Researcher: The binder covers a largely acidic surface of the divalent-cation tolerance protein CutA from Alphaproteobacteria, formed mainly by two loops and the neighbouring helix ends. It is a 90-residue minibinder.

Target: MIHVSTTCPDLDSARMLACTALQARLAASANITPGIRSLFHWRGTIEEQEEVGLTLKTRAAHRQSLMELIEEEHPCDLPVIIWEEVGAGSDAEAWVSEETGGD

Starting binder: SKLVEKEFEKAIKILEKMLEEIKKYVKSKKLKYHYKSAVGVMQRLENAFKKYKETGDKEIEKEVAKIIRKALRVMLFIIYLIEKEEAANN

Modelled complex:
């Protein structure tokens, strides 16, 4: 399975993206992590803000479709979206496969 | 095409009106963040539409349509947040 991750400006945004991805069956689950302190380069300075993390679990085959959905639905104009391959127990792998529609 | 160009102009005018109305309700730090994001999307839309008018390029046409949808989604989410904040105050 894979994790697809992005950060959001607030909990409402993270919840909206999570629900949209789950309803489309492009993700089996979402983890929402509030209280992220983000520091980043912006127009020659280092900016700081609070953000909310979003991590979605899905099958590798859904990676492109899920990233496109997040790009379209994200309240940020040009969000940073990352993905990574992760190992899981066989029951978790089967569950993710079942909830995301299978082949 | 000139028909698609006119349809884009109508959509952009509607989005500009929506953004003006939304501005009147932008009171909180959260709403200000989302409003600023919508302004950025509209600027990108205006730039893309200008290029479409100059070139007629089909790939730019697709990009303009995509940005219009993005702007609408961002503004609808701001409206949802406005309504949620008003409900919390009552």
């Amino acid at each position: 399975m894979i994790h697809v991750s992005t950060t959001c400006p607030d909990l409402d945004s993270a919840r909206m993206l999570a629900c949209t991805a789950l309803q489309a069956r492009l993700a089996a689950s979402a983890n929402i992590t509030p209280g992220i302190r983000s520091l980043f380069h912006w127009r020659g300075t280092i900016e700081e803000q609070e953000e909310v993390g979003l991590t979605l679990k899905t099958r590798a085959a859904h990676r492109q479709s899920l990233m496109e959905l997040i790009e379209e639905e994200h309240p940020c104009d040009l969000p940073v979206i990352i993905w990574e391959e992760v190992g899981a127990g066989s029951d978790a792998e089967a569950w993710v496969s079942e909830e995301t529609g299978g082949d | 095409s000139k028909l698609v160009e006119k349809e884009f102009e109508k959509a952009i005018k509607i989005l500009e009106k929506m953004l003006e109305e939304i501005k009147k309700y932008v009171k909180s730090k959260k709403l200000k963040y989302h409003y600023k994001s919508a302004v950025g999307v509209m600027q990108r839309l205006e730039n893309a539409f200008k290029k479409y008018k100059e070139t007629g390029d089909k790939e730019i046409e697709k990009e303009v349509a995509k940005i219009i949808r993005k702007a609408l989604r961002v503004m609808l989410f701001i409206i949802y947040l406005i309504e949620k904040e008003e409900a919390a105050n009552n």

How do they meet?

Modeller: All structures and effects on binding here come from prediction, not laboratory measurement. The binder's second and third helices face two target stretches, Pro9 to Met16 and Glu71 to Pro79. Each edit is made on the incumbent, the best design so far, and judged against it.

Researcher: What does p.Phe77Leu do?

Modeller: It ranks worse. In the binder's third helix, Phe77 lies against target Asp12, Ser13 and Met16. With leucine the binder cannot be placed reliably, perhaps because the smaller side chain covers that patch less well.

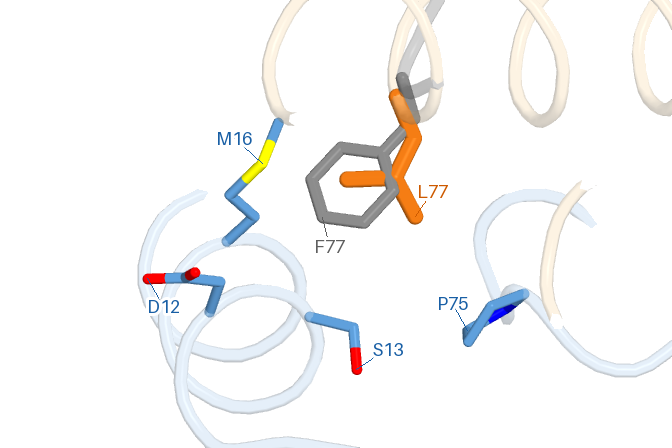
The p.Phe77Leu edit near Asp12, Ser13, Met16 and Pro75, with the old side chain gray, the new one orange and target residues blue. The close-ups each come from a single predicted structure, whose polar contacts are dashed; the text follows the consensus of the predictions, so the two can differ.

Researcher: And p.Arg73Asn?

Modeller: This is predicted to stabilize the complex, and it becomes the incumbent. The third-helix arginine's salt bridge to target Glu73 gives way to a hydrogen bond from asparagine to the backbone of target Glu72. Binder Lys70 now also touches Glu72, and binder Val74 meets target Pro75, suggesting that the shorter residue lets the helix settle closer.

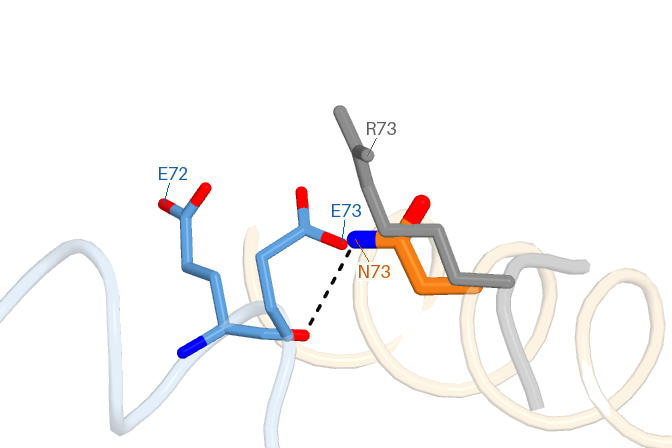
The p.Arg73Asn edit beside target Glu72 and Glu73.

Researcher: What about p.Val41Ile/p.Arg69Lys/p.Lys70Leu?

Modeller: The modelled interaction gets much weaker, with no dependable placement. In the incumbent, second-helix Val41 touches target Asp77, third-helix Arg69 pairs with target Glu72, and Lys70 hydrogen-bonds to the backbone of target Glu71, His74 and Cys76. A leucine side chain cannot make those bonds, a plausible cause, though the edits are not separated here.

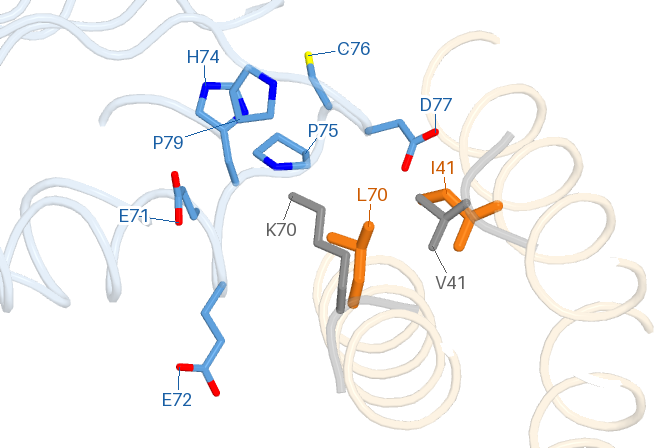
The p.Lys70Leu and p.Val41Ile edits near target Glu71, His74, Cys76 and Asp77.

Researcher: How does p.Arg44Thr fare?

Modeller: It is predicted to impair binding. From the second helix, Arg44 forms a salt bridge with target Asp77 and touches Leu78. Threonine hydrogen-bonds to Asp77 but lacks the charge and reach. Binder Asn73 picks up target Glu73, while Val74 leaves target Pro75, apparently a poor exchange.

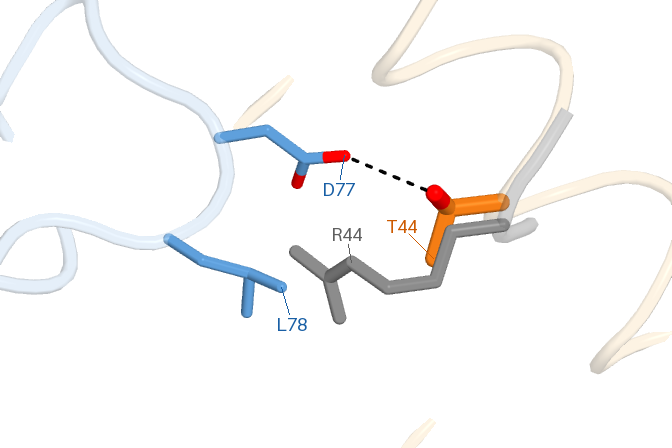
The p.Arg44Thr edit beside target Asp77 and Leu78.

Researcher: Next is p.Ser37Gln.

Modeller: The modelled interaction gets stronger, so this is carried forward. The second-helix serine hydrogen-bonds to the backbone of target Pro75 and Asp77. Glutamine keeps the Asp77 bond and rests against Cys76, while binder Phe77 gains contact with Pro75. The longer polar side chain seems to fit the loop more snugly.

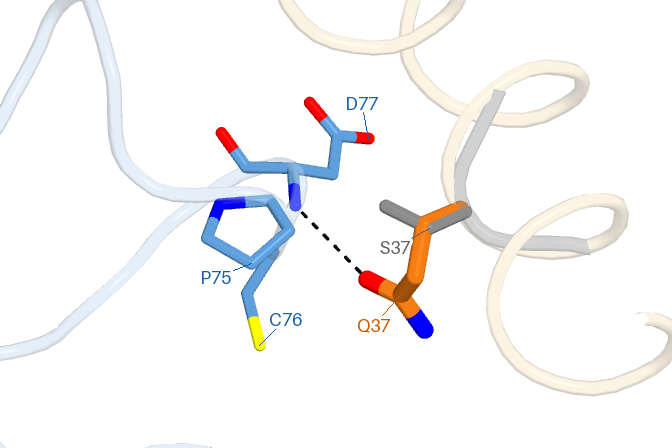
The p.Ser37Gln edit beside target Pro75, Cys76 and Asp77.

Researcher: Does p.Glu46Lys matter?

Modeller: It ranks about the same and is not kept. Neither residue at this second-helix position engages the target consistently, which probably explains why reversing the charge does so little.

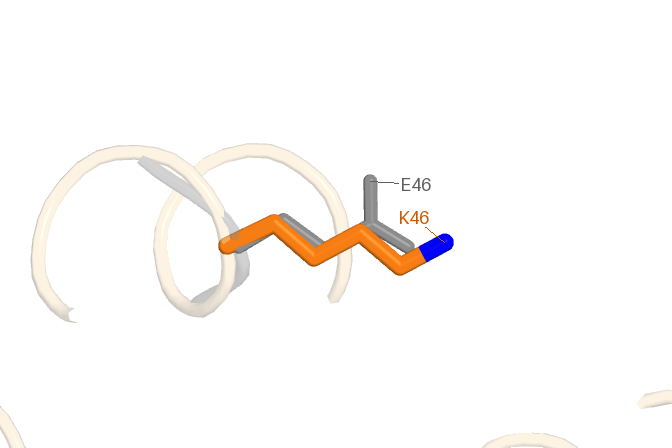
The p.Glu46Lys edit, with no target residue close enough to draw.

Researcher: And p.Val74Phe?

Modeller: It is predicted to destabilize the complex severely. Third-helix Val74 sits against target Pro75, and with phenylalanine no trustworthy arrangement emerges. The ring is probably too large for the space.

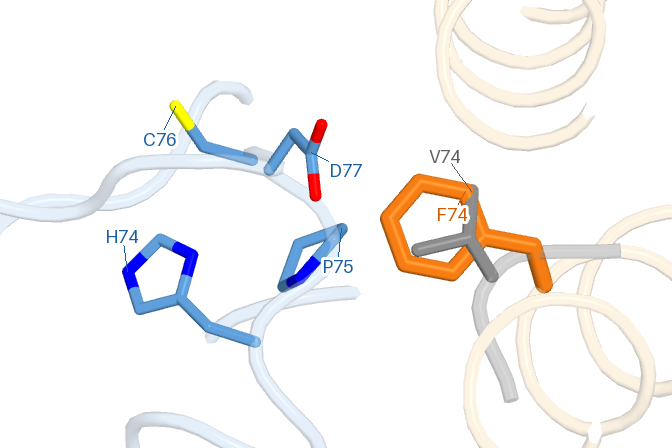
The p.Val74Phe edit near target His74, Pro75, Cys76 and Asp77.

Researcher: What happens with p.Gln37Asn/p.Arg44Ala/p.Arg69His?

Modeller: That design ranks far worse, and its position on the target is uncertain. Binder Gln37 normally reaches target Cys76 and the Asp77 backbone, while Arg44 and Arg69 form salt bridges with target Asp77 and Glu72. Every replacement is shorter and positive charge is lost, but the blame cannot be apportioned.

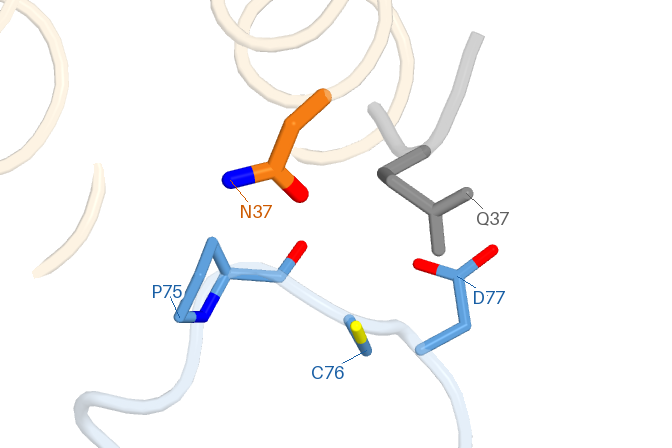
The p.Gln37Asn edit near target Pro75, Cys76 and Asp77.

Researcher: And p.Arg69Lys by itself?

Modeller: Predicted binding is essentially unchanged, and the incumbent stays. Lysine preserves the salt bridge with target Glu72 and also lies against it, so either long cation seems to serve. This points toward the other edits in the earlier design containing Lys69.

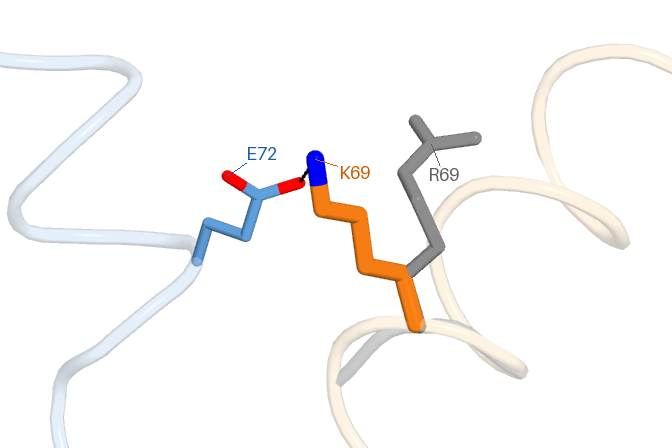
The p.Arg69Lys edit beside target Glu72.

Researcher: What of the reverse swap next door, p.Lys70Arg?

Modeller: It is predicted to impair binding greatly. Arginine retains lysine's bonds to the backbone of target Glu71, His74 and Cys76, and adds one to Glu72. Yet it no longer rests against Glu72 and Asp77, binder Gln37 loses target Cys76 and Asp77, and the Val41 backbone loses its bond to Asp77. The broader guanidinium group may push the loop away from the second helix.

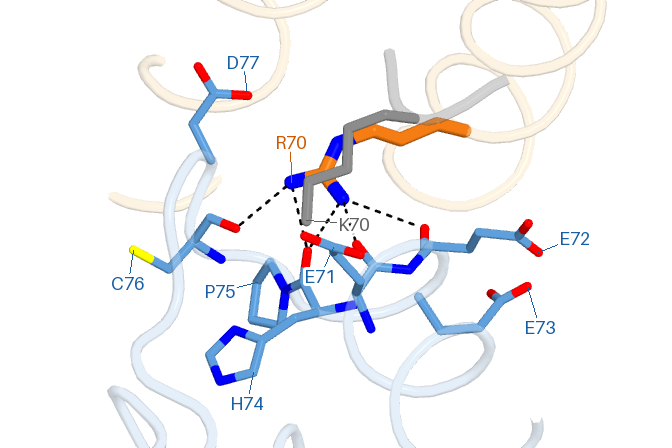
The p.Lys70Arg edit among target residues Glu71 to Asp77.

Researcher: How about p.Lys30Glu?

Modeller: The modelled interaction becomes far weaker, and the binder finds no reliable seat. Second-helix Lys30 lies along target Asp10 and Asp12, forming a salt bridge with the latter. Glutamate there presumably turns attraction into repulsion.

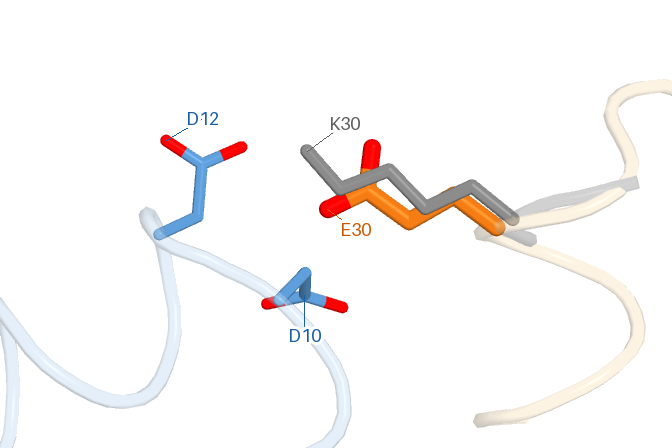
The p.Lys30Glu edit beside target Asp10 and Asp12.

Researcher: Then p.His34Gln/p.Phe77Trp/p.Tyr80Phe?

Modeller: Together they rank far worse. Second-helix His34 hydrogen-bonds to target Asp10 and touches Pro75; glutamine instead meets Pro9 and bonds to the Pro75 backbone. Binder Trp77 keeps phenylalanine's contacts and bonds to Asp10, and Phe80 leans on target Asp12, which tyrosine only grazed. Binder Tyr33 gains target Gln49, but Lys30 loses its salt bridge, Lys70 its contact with Glu72, and Leu81 its contact with Asp12. Those losses may outweigh the gains, with no single edit identifiable as the cause.

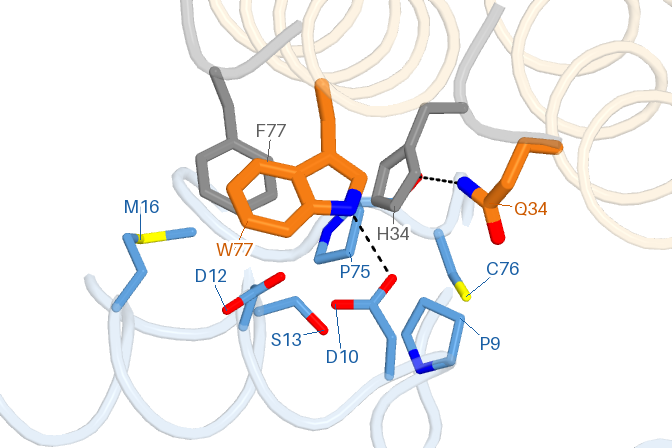
The p.Phe77Trp and p.His34Gln edits near target Pro9, Asp10, Asp12, Met16 and Pro75.

Researcher: What does p.His34Gln do alone?

Modeller: It is predicted to destabilize the complex. The bond to target Asp10 disappears, glutamine only brushes Pro9, Pro75 and Cys76, and the binder shifts. Binder Lys30 gives up Asp10 and its Asp12 salt bridge for the Pro9 backbone, Tyr33 moves from Pro9 to target Phe40, and Lys29 reaches the backbone of target Glu48. Histidine appears to hold the helix in register.

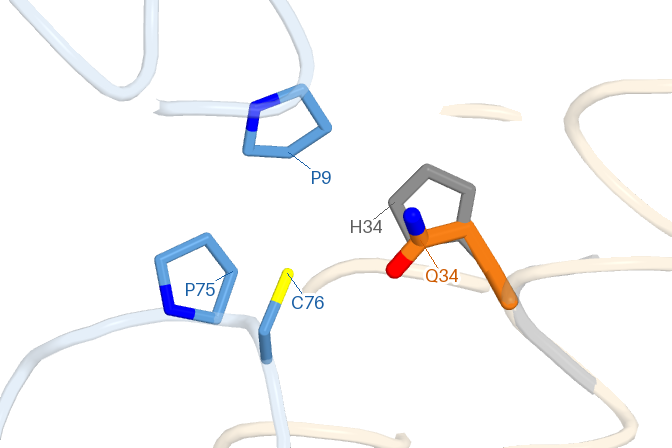
The p.His34Gln edit near target Pro9, Pro75 and Cys76, with the old binder laid onto the new pose.

Researcher: And p.Lys30Glu/p.Arg69Lys/p.Phe77Asn?

Modeller: Predicted binding is badly impaired, leaving no convincing placement. The design puts an acid beside target Asp12 and removes the ring covering Met16 and Pro75. Since p.Lys30Glu alone ranks far worse and p.Arg69Lys alone is neutral, the first could suffice, and the effect of Asn77 remains unresolved.

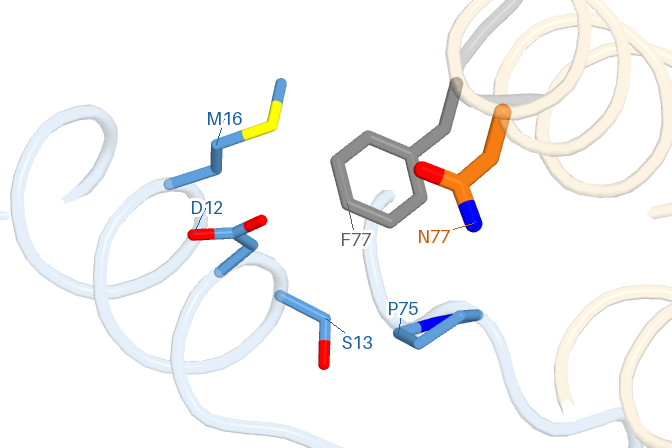
The p.Phe77Asn edit near target Asp12, Ser13, Met16 and Pro75.

Researcher: What about p.Gly40Leu/p.Glu63Leu/p.Leu76Lys?

Modeller: This ranks better and becomes the incumbent. Second-helix Gly40 hardly reaches target Asp77, whereas leucine lies against it, although the bond from the binder's Val41 backbone to Asp77 is lost. Third-helix positions 63 and 76 make no lasting target contact before or after. Leu40 may fill a gap, or the other edits may help by making the binder more positive; their contributions cannot be separated.

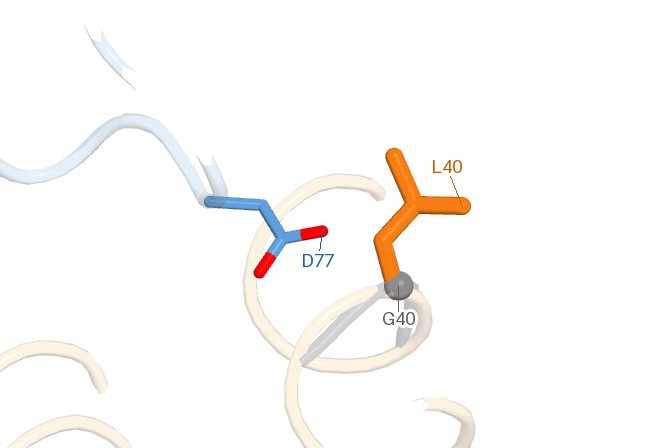
The p.Gly40Leu edit beside target Asp77.

Researcher: Next, p.Ile68Val.

Modeller: The modelled interaction stays about as strong, so isoleucine remains. Neither side chain at this third-helix position makes persistent contact with CutA.

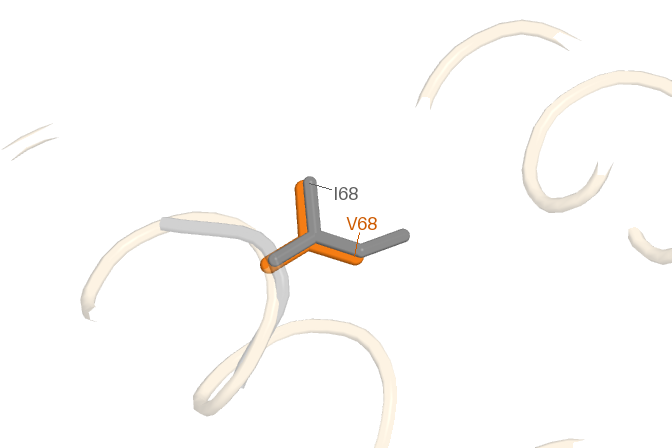
The p.Ile68Val edit, with no target residue within drawing range.

Researcher: And p.Lys10Glu?

Modeller: The ranking hardly moves, and the edit is dropped. This first-helix position is off the interface with either charge, unlike binder position 30, where the same swap faces target aspartates.

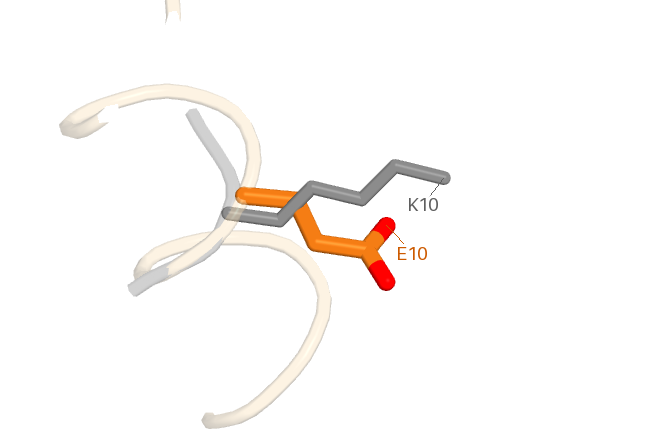
The p.Lys10Glu edit, with no target residue near enough to show.

Researcher: How does p.Leu81Phe compare?

Modeller: It ranks much worse. Both residues touch target Asp12 from the third helix, but with the new ring, binder Phe77 loses Asp12 and Tyr33 loses target Cys76. The extra bulk may disturb the surrounding fit.

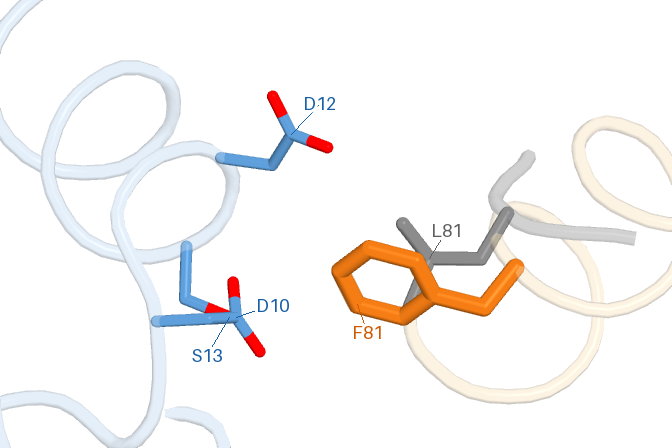
The p.Leu81Phe edit near target Asp10, Asp12 and Ser13.

Researcher: And p.Ile60Val?

Modeller: It is predicted to leave stability much the same and is not adopted. Neither residue at this third-helix position engages the target steadily.

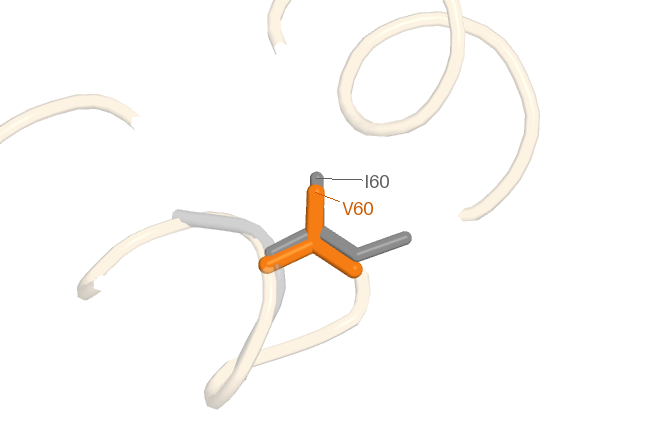
The p.Ile60Val edit, with no target residue close enough to appear.

Researcher: Which design is best overall?

Modeller: The one carrying p.Ser37Gln/p.Gly40Leu/p.Glu63Leu/p.Arg73Asn/p.Leu76Lys. It ranks far better than the start, and its interface is predicted with confidence.

Final binder: SKLVEKEFEKAIKILEKMLEEIKKYVKSKKLKYHYKQAVLVMQRLENAFKKYKETGDKEIEKLVAKIIRKALNVMKFIIYLIEKEEAANN

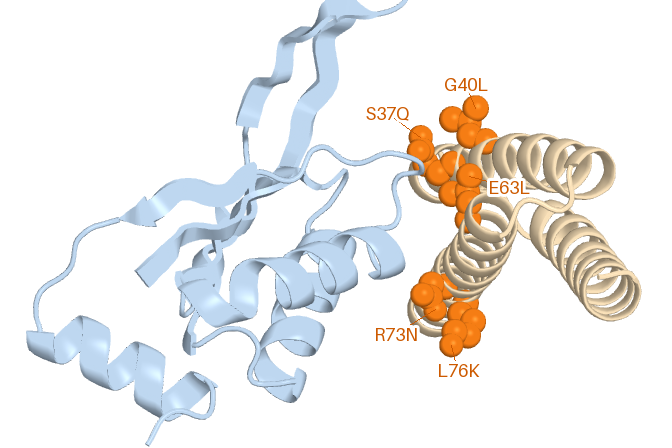
The whole final complex, with the target pale blue, the binder pale orange and side chains that differ from the start as orange spheres.

Researcher: So what does this target want from a binder?

Modeller: The predictions favor cations placed directly against its acids: binder Lys30 at Asp12, Arg44 at Asp77, and arginine or lysine at position 69 for Glu72. Binder Lys84 also pairs with Asp12, though it is never varied. Along the target's Glu71 to Asp77 backbone, they favor hydrogen-bond donors of suitable size, namely Gln37, Asn73 and Lys70, for which arginine is no substitute. Binder His34 links target Asp10 and Pro75.

For nonpolar contact, they favor binder Phe77 over target Met16 and Pro75, compact Val74 at Pro75, Leu81 at Asp12, and possibly Leu40 beside Val41 at Asp77. They argue against an acid at binder position 30, bulky rings at 74 or 81, glutamine at 34, and smaller side chains at 44 or 77.